Binder mutations at the surface of a bacterial nucleotide pyrophosphohydrolase

The target is a bacterial nucleotide pyrophosphohydrolase, or possibly one domain of it. Its binding site is formed mostly by helices, with a few loop residues.

Target sequence: MADTVTLTISRDEAIVLHEWLARVVDDENAEGIEETLEDDAEVWALDAVLILLEQALDEPLSENFEKILKGARKRLKDANGPWPWDAGGEEQAP

The starting design is a 91-residue minibinder: SELEEVLRLIVSIRKHRNDSEEEQERRLDRLLRVIAESENAPFFKRIARAMFRVRRGKGGLRIIFNEYNWEKVRRALGISEEKWREILEEN

Predicted structure:
């Protein structure tokens, strides 16, 4: 048997990740992330995940996908807060 | 309908997948033009993405068909098996 890895993520994580990968890898031909890459193999790895998500998800086939995506993004941010771009720590506003 | 036209063009691309690269590119361009001119372009792009993928490089054009997704696409679109069979046969 082939040597493989199995991962588990929530459906909301899969939906958000799929939309980003579809845009970055397929729509943009990886040009938007070129500066983050050290090797072309990294794009092939992203493409492999995109293919698996395409197989696993029904949501991208919905005419309501934009609303579904908005909901998935909101639930992730409600659970985790916005991304802390300031890596030096979180500051609370009064 | 526009949806049926998009699906028939995708089926045509599969049927002629062994044609010359120029003919493959022509069929792809025709599909992309039909999608781009539609008010439902984003939806049709997602349908096409589920059914096949395109890779281009210095070695040429390669079209990869996700045929095991095609039943999922049929169900999501609410198309009967009889109608689907007609579309797949292009008549």
């Amino acid at each position: 048997m082939a040597d493989t890895v199995t991962l588990t993520i929530s459906r909301d994580e899969a939906i958000v990740l799929h939309e980003w990968l579809a845009r970055v890898v397929d729509d943009e031909n990886a040009e938007g992330i070129e500066e983050t890459l050290e090797d072309d193999a990294e794009v092939w790895a992203l493409d492999a995940v995109l293919i698996l998500l395409e197989q696993a998800l029904d949501e991208p086939l919905s005419e309501n996908f934009e609303k579904i995506l908005k909901g998935a993004r909101k639930r992730l941010k409600d659970a985790n807060g916005p991304w802390p771009w300031d890596a030096g720590g979180e500051e609370q506003a009064p | 309908s526009e949806l049926e036209e998009v699906l028939r063009l995708i089926v045509s691309i599969r049927k002629h997948r062994n044609d010359s690269e120029e003919e493959q590119e022509r069929r792809l361009d025709r599909l992309l033009r039909v999608i781009a001119e539609s008010e439902n372009a984003p939806f049709f792009k997602r349908i096409a993405r589920a059914m096949f993928r395109v890779r281009r490089g210095k070695g040429g054009l390669r079209i990869i068909f996700n045929e095991y997704n095609w039943e999922k696409v049929r169900r999501a679109l609410g198309i009967s098996e009889e109608k689907w069979r007609e579309i797949l046969e292009e008549n």

The binder initially meets the target through helix 3, strand 1 and helix 4. All structures and outcomes here are computed predictions, not experimental observations. Every mutation is in the binder, and each design is built on and compared with the running best, which at first is the starting design.

1. Arg14→Trp/Ala50→Leu/Tyr68→Ser is predicted to be damaging. Beforehand, Tyr68 hydrogen-bonds to and rests against target Gln55, Ala50 grazes target Glu54 and Leu61, and Arg14 makes no stable contact. Losing the tyrosine may matter, but the mutant cannot be placed reliably on the target, so the cause stays open.

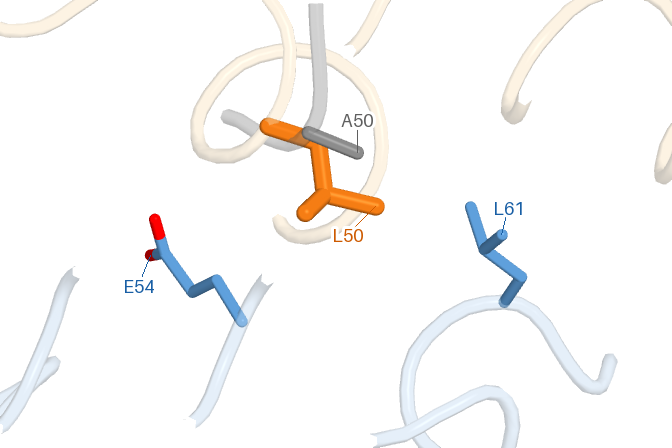
Ala50→Leu beside target Glu54 and Leu61, with the old side chain gray, the new one orange and target residues blue. Only one of the repeated predictions is pictured each time, with dashes for its possible hydrogen bonds; the text counts only contacts that most of the models share.

2. With Arg49→Tyr/Arg55→Lys/Asn69→His, the modelled interface deteriorates sharply. In the running best, Arg49 forms salt bridges with target Asp26 and Asp27, Arg55 pairs with target Asp47, and Asn69 makes only slight contact. Removing a positive charge beside aspartates is a plausible cost, although the new binding geometry is too uncertain to confirm it.

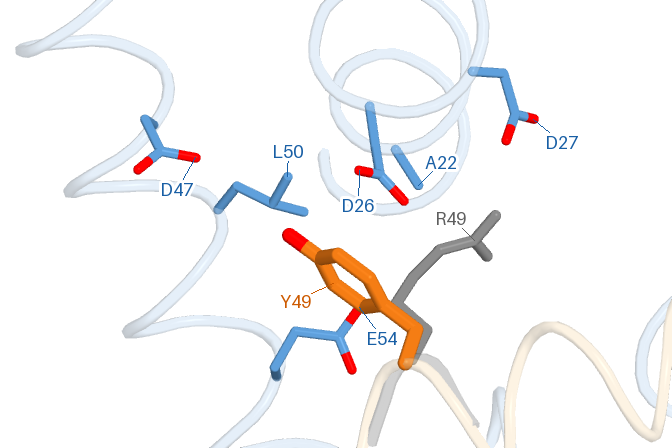
Arg49→Tyr with target Ala22, Asp26, Asp27 and Glu54.

3. Arg46→Phe is expected to hurt badly. The arginine, in helix 3, hydrogen-bonds to the backbone of target Pro60 and Ser62 and lies against target Pro60 and Phe65. No dependable arrangement emerges for the mutant, but a phenyl ring cannot donate those hydrogen bonds.

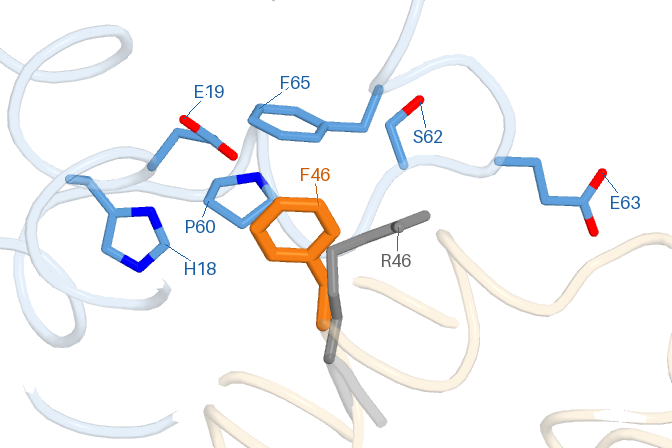
Arg46→Phe with target Pro60, Ser62 and Phe65.

4. Arg46→Asn is predicted to be tolerated. The short amide keeps the hydrogen bond to the target's Pro60 backbone, while the arginine's other contacts disappear, as does the bond from binder Tyr68 to target Gln55. This suggests that backbone bonding matters more here than size or charge. With no clear gain, the starting design remains the running best.

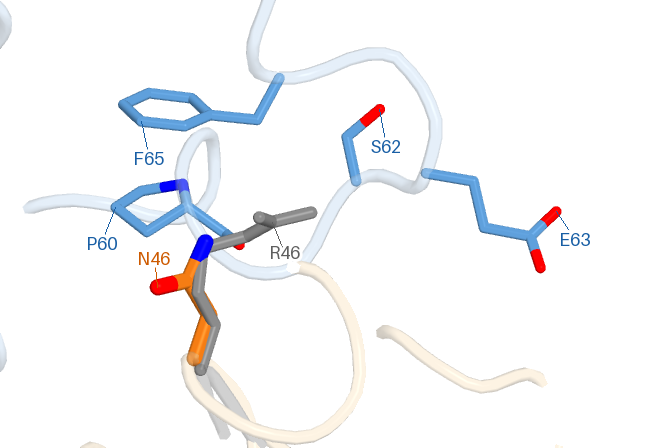
Arg46→Asn with target Pro60, Ser62, Glu63 and Phe65.

5. Asn66→Lys is computed to be strongly favorable. This loop position has no steady contact as asparagine, whereas lysine forms salt bridges with target Asp26 and Glu54 and lies along the latter. A long, positive side chain appears well matched to these carboxylates. Nearby, binder Arg49 trades target Asp26 for Glu19, and binder Asn40 gains a hydrogen bond to target Glu63. This becomes the running best.

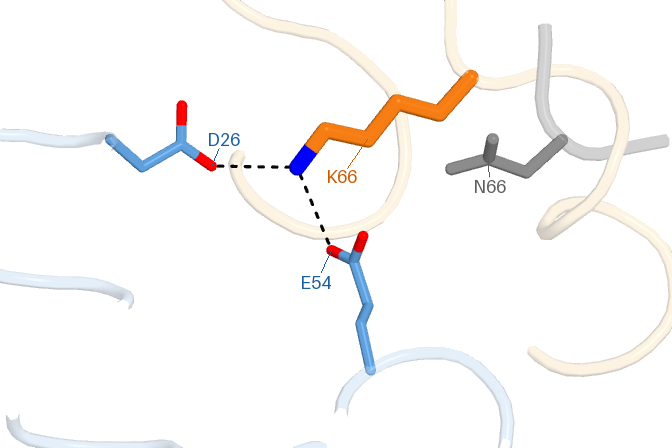
Asn66→Lys with target Asp26 and Glu54.

6. Phe43→Lys/Ile47→Leu/Arg55→Lys is predicted to be severely damaging. Lys43 gains a salt bridge to target Glu63 but lacks the ring's packing against target Ser62. Leu47 scarcely reaches target Leu61, which the isoleucine packs against. Lys55 loses the bonds that Arg55 now makes to target Val25, Asp26 and Asn29. The new charge pair apparently cannot offset these combined losses.

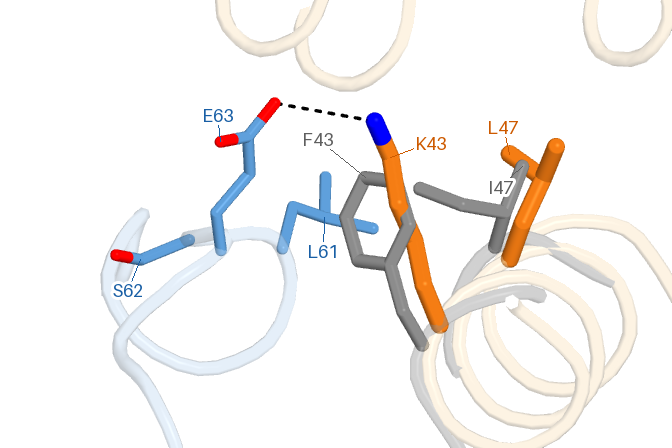
Phe43→Lys/Ile47→Leu with target Leu61, Ser62 and Glu63.

7. Arg46→Phe, this time alongside Lys66, is computed to be highly unfavorable. The ring rests against target Phe65 and Glu66, but the backbone hydrogen bonds to target Pro60 and Ser62 are gone, as is a salt bridge to target Glu66. Packing seems a poor substitute for polar bonding here.

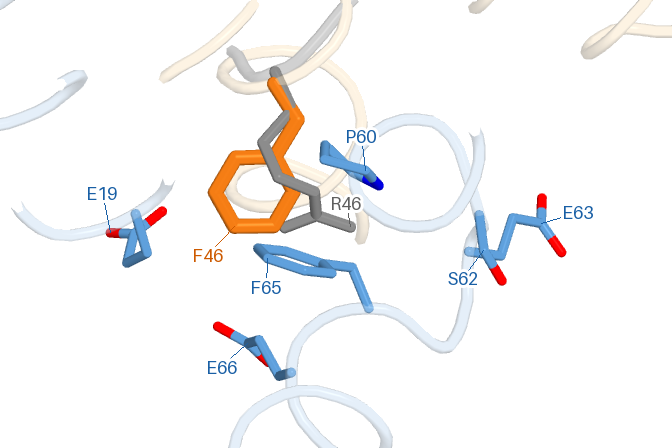
Arg46→Phe with target Pro60, Ser62, Phe65 and Glu66.

8. With Ala76→Val, the modelled interface improves. Alanine at this helix 4 position touches only target Leu61, while valine also reaches target Asp58, and binder Arg75 gains a salt bridge to that aspartate. The larger nonpolar side chain probably fills the space better. Val76 joins Lys66 in the running best.

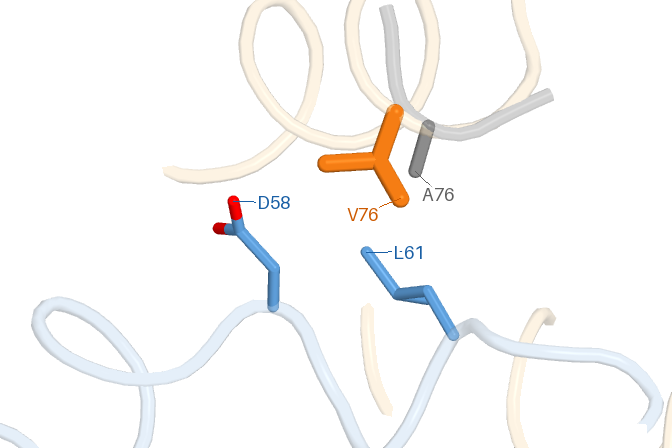
Ala76→Val with target Asp58 and Leu61.

9. Phe43→Thr/Arg46→Tyr/Arg49→Thr is expected to hurt greatly. Thr43 only brushes target Ser62 and Glu63, where the phenylalanine packs. Tyr46 lies against target Glu19 and Phe65 without the arginine's backbone bonds, and Thr49 loses the salt bridges to target Glu19 and Asp27. Helix 3 gives up several interactions at once, so no single mutation can be blamed.

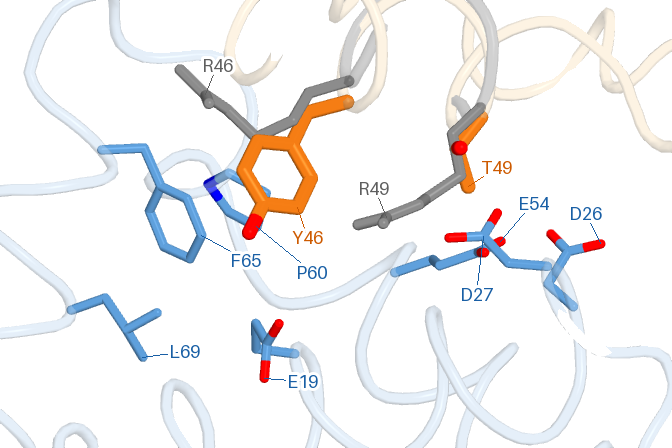
Arg46→Tyr/Arg49→Thr with target Glu19, Asp27, Pro60 and Phe65.

10. Asn40→Lys/Arg46→Asn/Asn69→Leu is predicted to be advantageous. At loop position 40, a hydrogen bond to target Glu63 becomes a salt bridge. Leu69, in helix 4, gives up a hydrogen bond to target Glu54 but packs against both it and target Gln55. Asn46 retains just the bond to the target's Pro60 backbone. Since Arg46→Asn alone is neutral in design 4, the gain probably comes from one or both of the others. All three are carried forward.

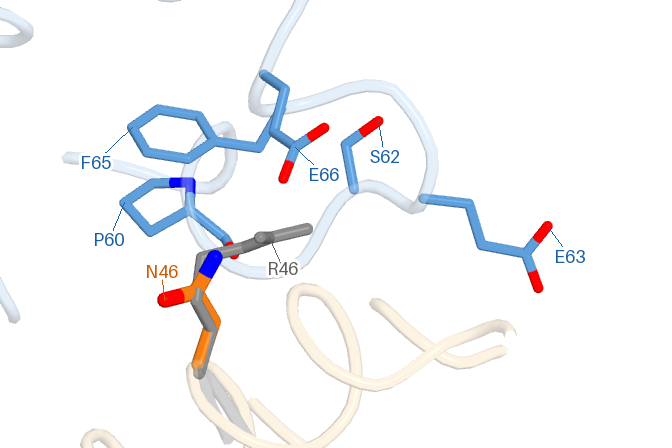
Arg46→Asn with target Pro60, Ser62, Phe65 and Glu66.

11. Lys66→Asp is computed to be unfavorable. The salt bridges to target Asp26 and Glu54 vanish, leaving only a glancing contact with target Gln55, and binder Tyr68 loses its hold on target Ile51 and Glu54. Together with design 5, this suggests that position 66 needs positive charge, reach or both.

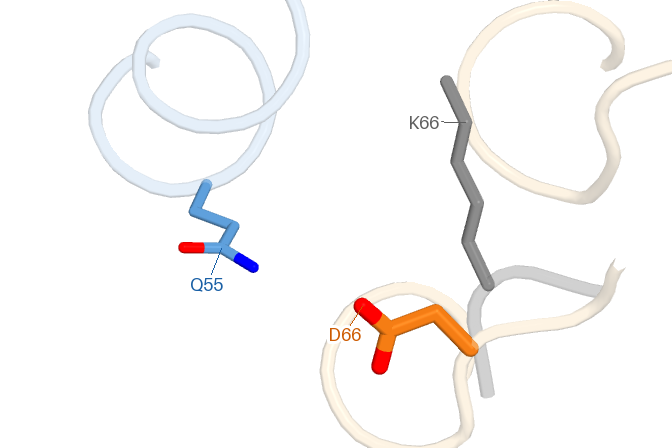
Lys66→Asp near target Gln55, with the old binder superimposed on the new pose.

12. Leu77→Arg is expected to make little difference. The leucine, in helix 4, hardly meets target Leu61, whereas arginine packs against it, bonds to its backbone and pairs with target Glu63. However, binder Asn46 loses its bond to target Pro60, which may cancel the gain. The running best keeps Leu77.

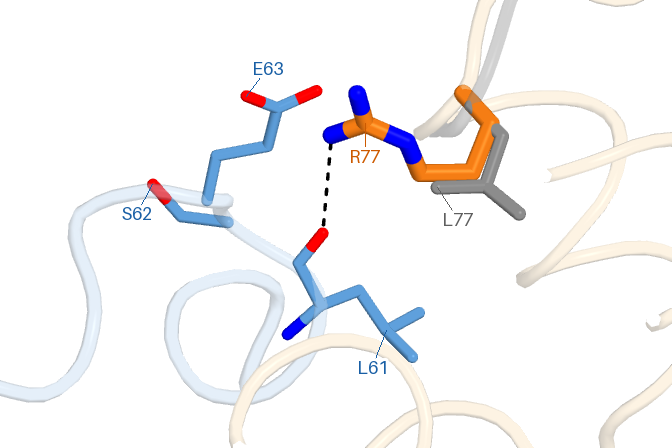
Leu77→Arg with target Leu61, Ser62 and Glu63.

13. With Arg56→His/Leu69→Lys/Val76→Ser, the modelled interface deteriorates greatly. Position 56 skims target Asn29 either way. Lys69 gains a salt bridge to target Glu54 but stops packing against target Gln55, and Ser76 no longer packs against target Asp58. Binder Lys66 and Tyr68 also lose contacts with target Glu54. Even on an acidic surface, exchanging nonpolar packing for a charge pair may be a poor trade.

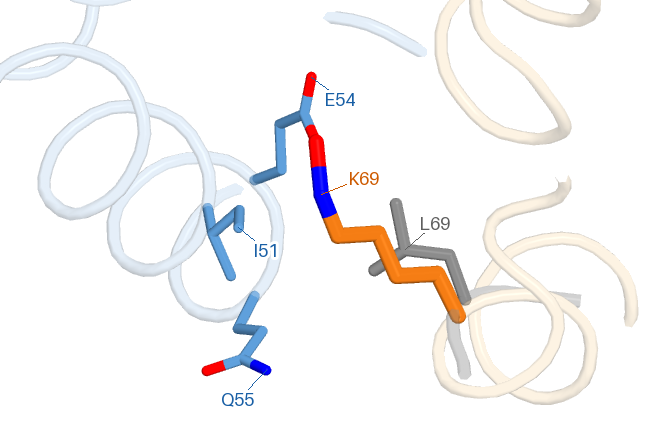
Leu69→Lys with target Ile51, Glu54 and Gln55.

14. Arg53→Lys is predicted to be tolerated. Either side chain at this strand position forms salt bridges with target Asp26 and Asp47, so the positive charge seems to count more than the group carrying it. Binder Tyr68 loses its hydrogen bond to target Glu54 at no evident cost. Arg53 stays in the running best.

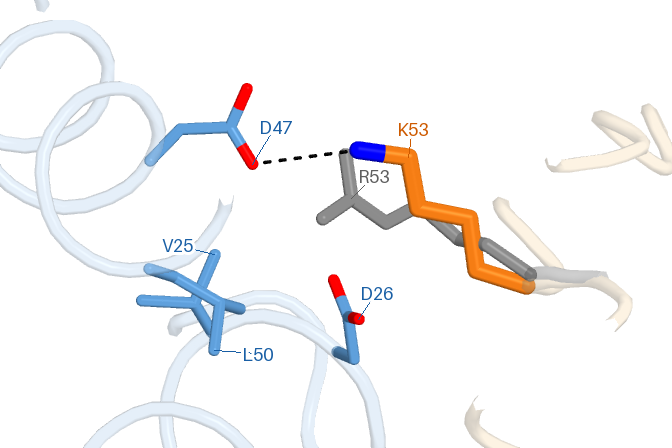
Arg53→Lys with target Val25, Asp26, Asp47 and Leu50.

15. The reversion Asn46→Arg is computed to be neutral. Arginine keeps the bond to target Pro60 and regains contacts with target Ser62, Phe65 and Glu66, but binder Pro42, Phe43 and Lys45 each give up an interaction. As in design 4, the two residues look interchangeable, and Asn46 is retained.

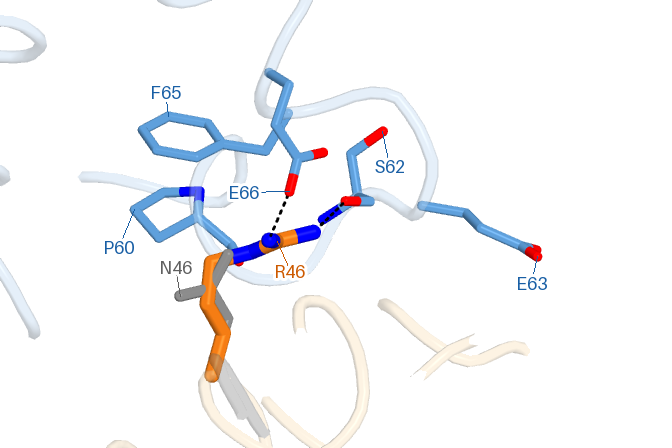
Asn46→Arg with target Pro60, Ser62, Phe65 and Glu66.

16. Arg53→Lys/Val73→Asn/Val76→His is expected to hurt. All three positions keep their partners, so their own contacts do not explain the result. Elsewhere, binder Lys45 and Arg75 lose their salt bridges to target Asp27 and Asp58, respectively. Because Lys53 alone is tolerated, the likelier cause is replacing one or both valines with polar side chains against target Leu61.

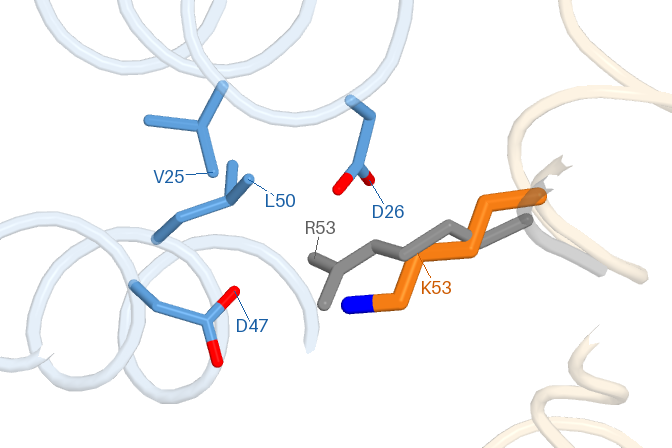
Arg53→Lys beside target Asp26 and Asp47.

17. Ala50→Met leaves the modelled interface about as good as before. From helix 3, methionine reaches target Glu54, Pro60 and Leu61, where alanine only grazes the last, while binder Tyr68 loses its hydrogen bond to target Glu54. Extra contact need not bring a net gain, and the running best keeps Ala50.

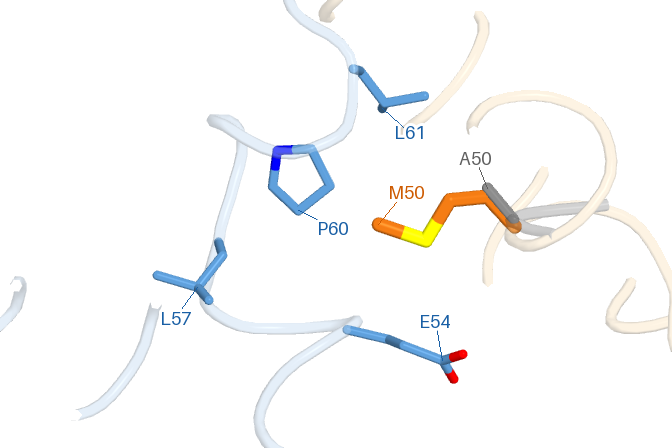
Ala50→Met with target Glu54, Leu57, Pro60 and Leu61.

18. Phe43→Ser/Arg49→Lys/Leu69→Tyr is predicted to be very damaging. Serine loses the ring's packing across target Leu61, Ser62 and Glu63. Lys49 still pairs with target Asp27 but lets go of target Glu19 and Ala22. Tyr69 bonds to the target's Glu54 backbone but loses packing against target Gln55. Each design that replaces Phe43 fares much worse, which suggests that the ring matters, although it is never changed alone.

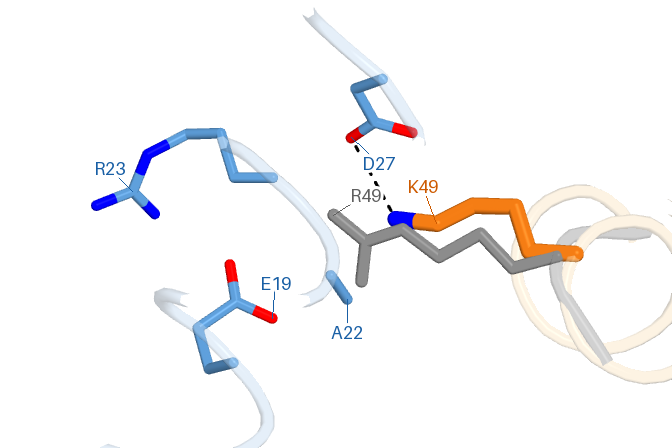
Arg49→Lys with target Glu19, Ala22, Arg23 and Asp27.

19. Val76→Asp is computed to be unfavorable. Aspartate still touches target Asp58 and Leu61, but it brings a negative charge close to Asp58, whose salt bridges with binder Lys72 and Arg75 both break. Repulsion and the disruption of these pairs are the likely reasons, and Val76 stays.

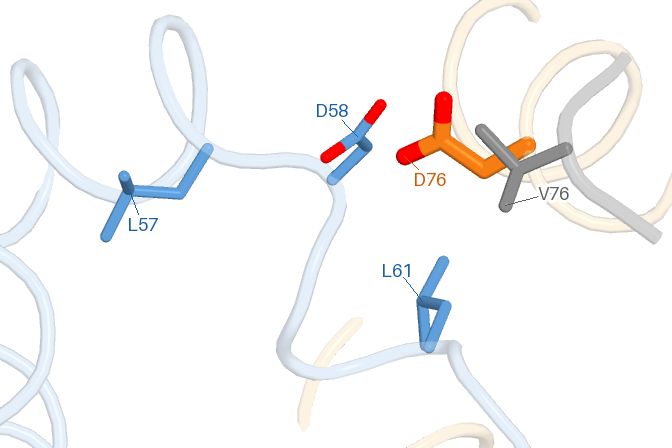
Val76→Asp with target Leu57, Asp58 and Leu61.

The overall best is design 10, which carries Asn40→Lys/Arg46→Asn/Asn66→Lys/Asn69→Leu/Ala76→Val relative to the start. It is predicted to be far better than the starting design, and its interface is modelled with confidence.

Final sequence: SELEEVLRLIVSIRKHRNDSEEEQERRLDRLLRVIAESEKAPFFKNIARAMFRVRRGKGGLRIIFKEYLWEKVRRVLGISEEKWREILEEN

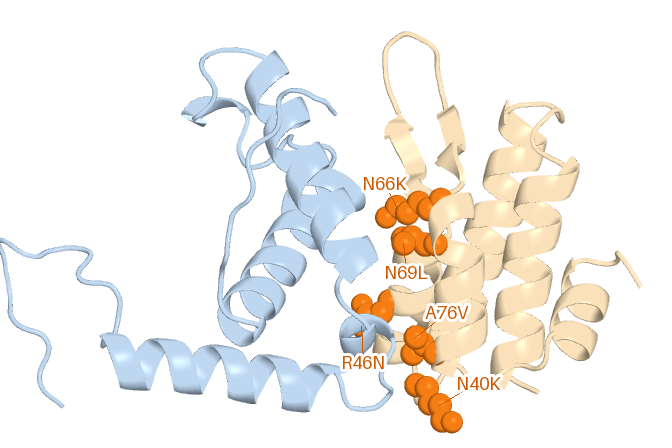
The whole final complex, with the target pale blue, the binder pale orange and side chains that differ from the start as orange spheres.

Against this target, the predictions favor positive side chains placed within reach of its carboxylates. The clearest case is binder Lys66, bridging target Asp26 and Glu54. Binder position 53 accepts arginine or lysine opposite target Asp26 and Asp47. Binder Arg49 pairs with target Glu19 and Asp27, binder Lys40 with target Glu63, and binder Lys72 and Arg75 with target Asp58, although none of these is tested alone.

The predictions also favor nonpolar packing around target Leu61. Valine at binder position 76 has direct support, while the evidence for Phe43 and Val73, and for Leu69 against target Glu54 and Gln55, comes from combined mutations. Binder position 46 does best with a hydrogen-bond donor for the target's Pro60 backbone, either asparagine or arginine.

The changes expected to hurt are an aromatic ring at binder position 46, aspartate at 66 or 76, and combinations that make the packing residues polar or replace Arg49. Larger side chains at 50 and 77 add contacts without predicted benefit, so a new interaction is best judged together with whatever it displaces.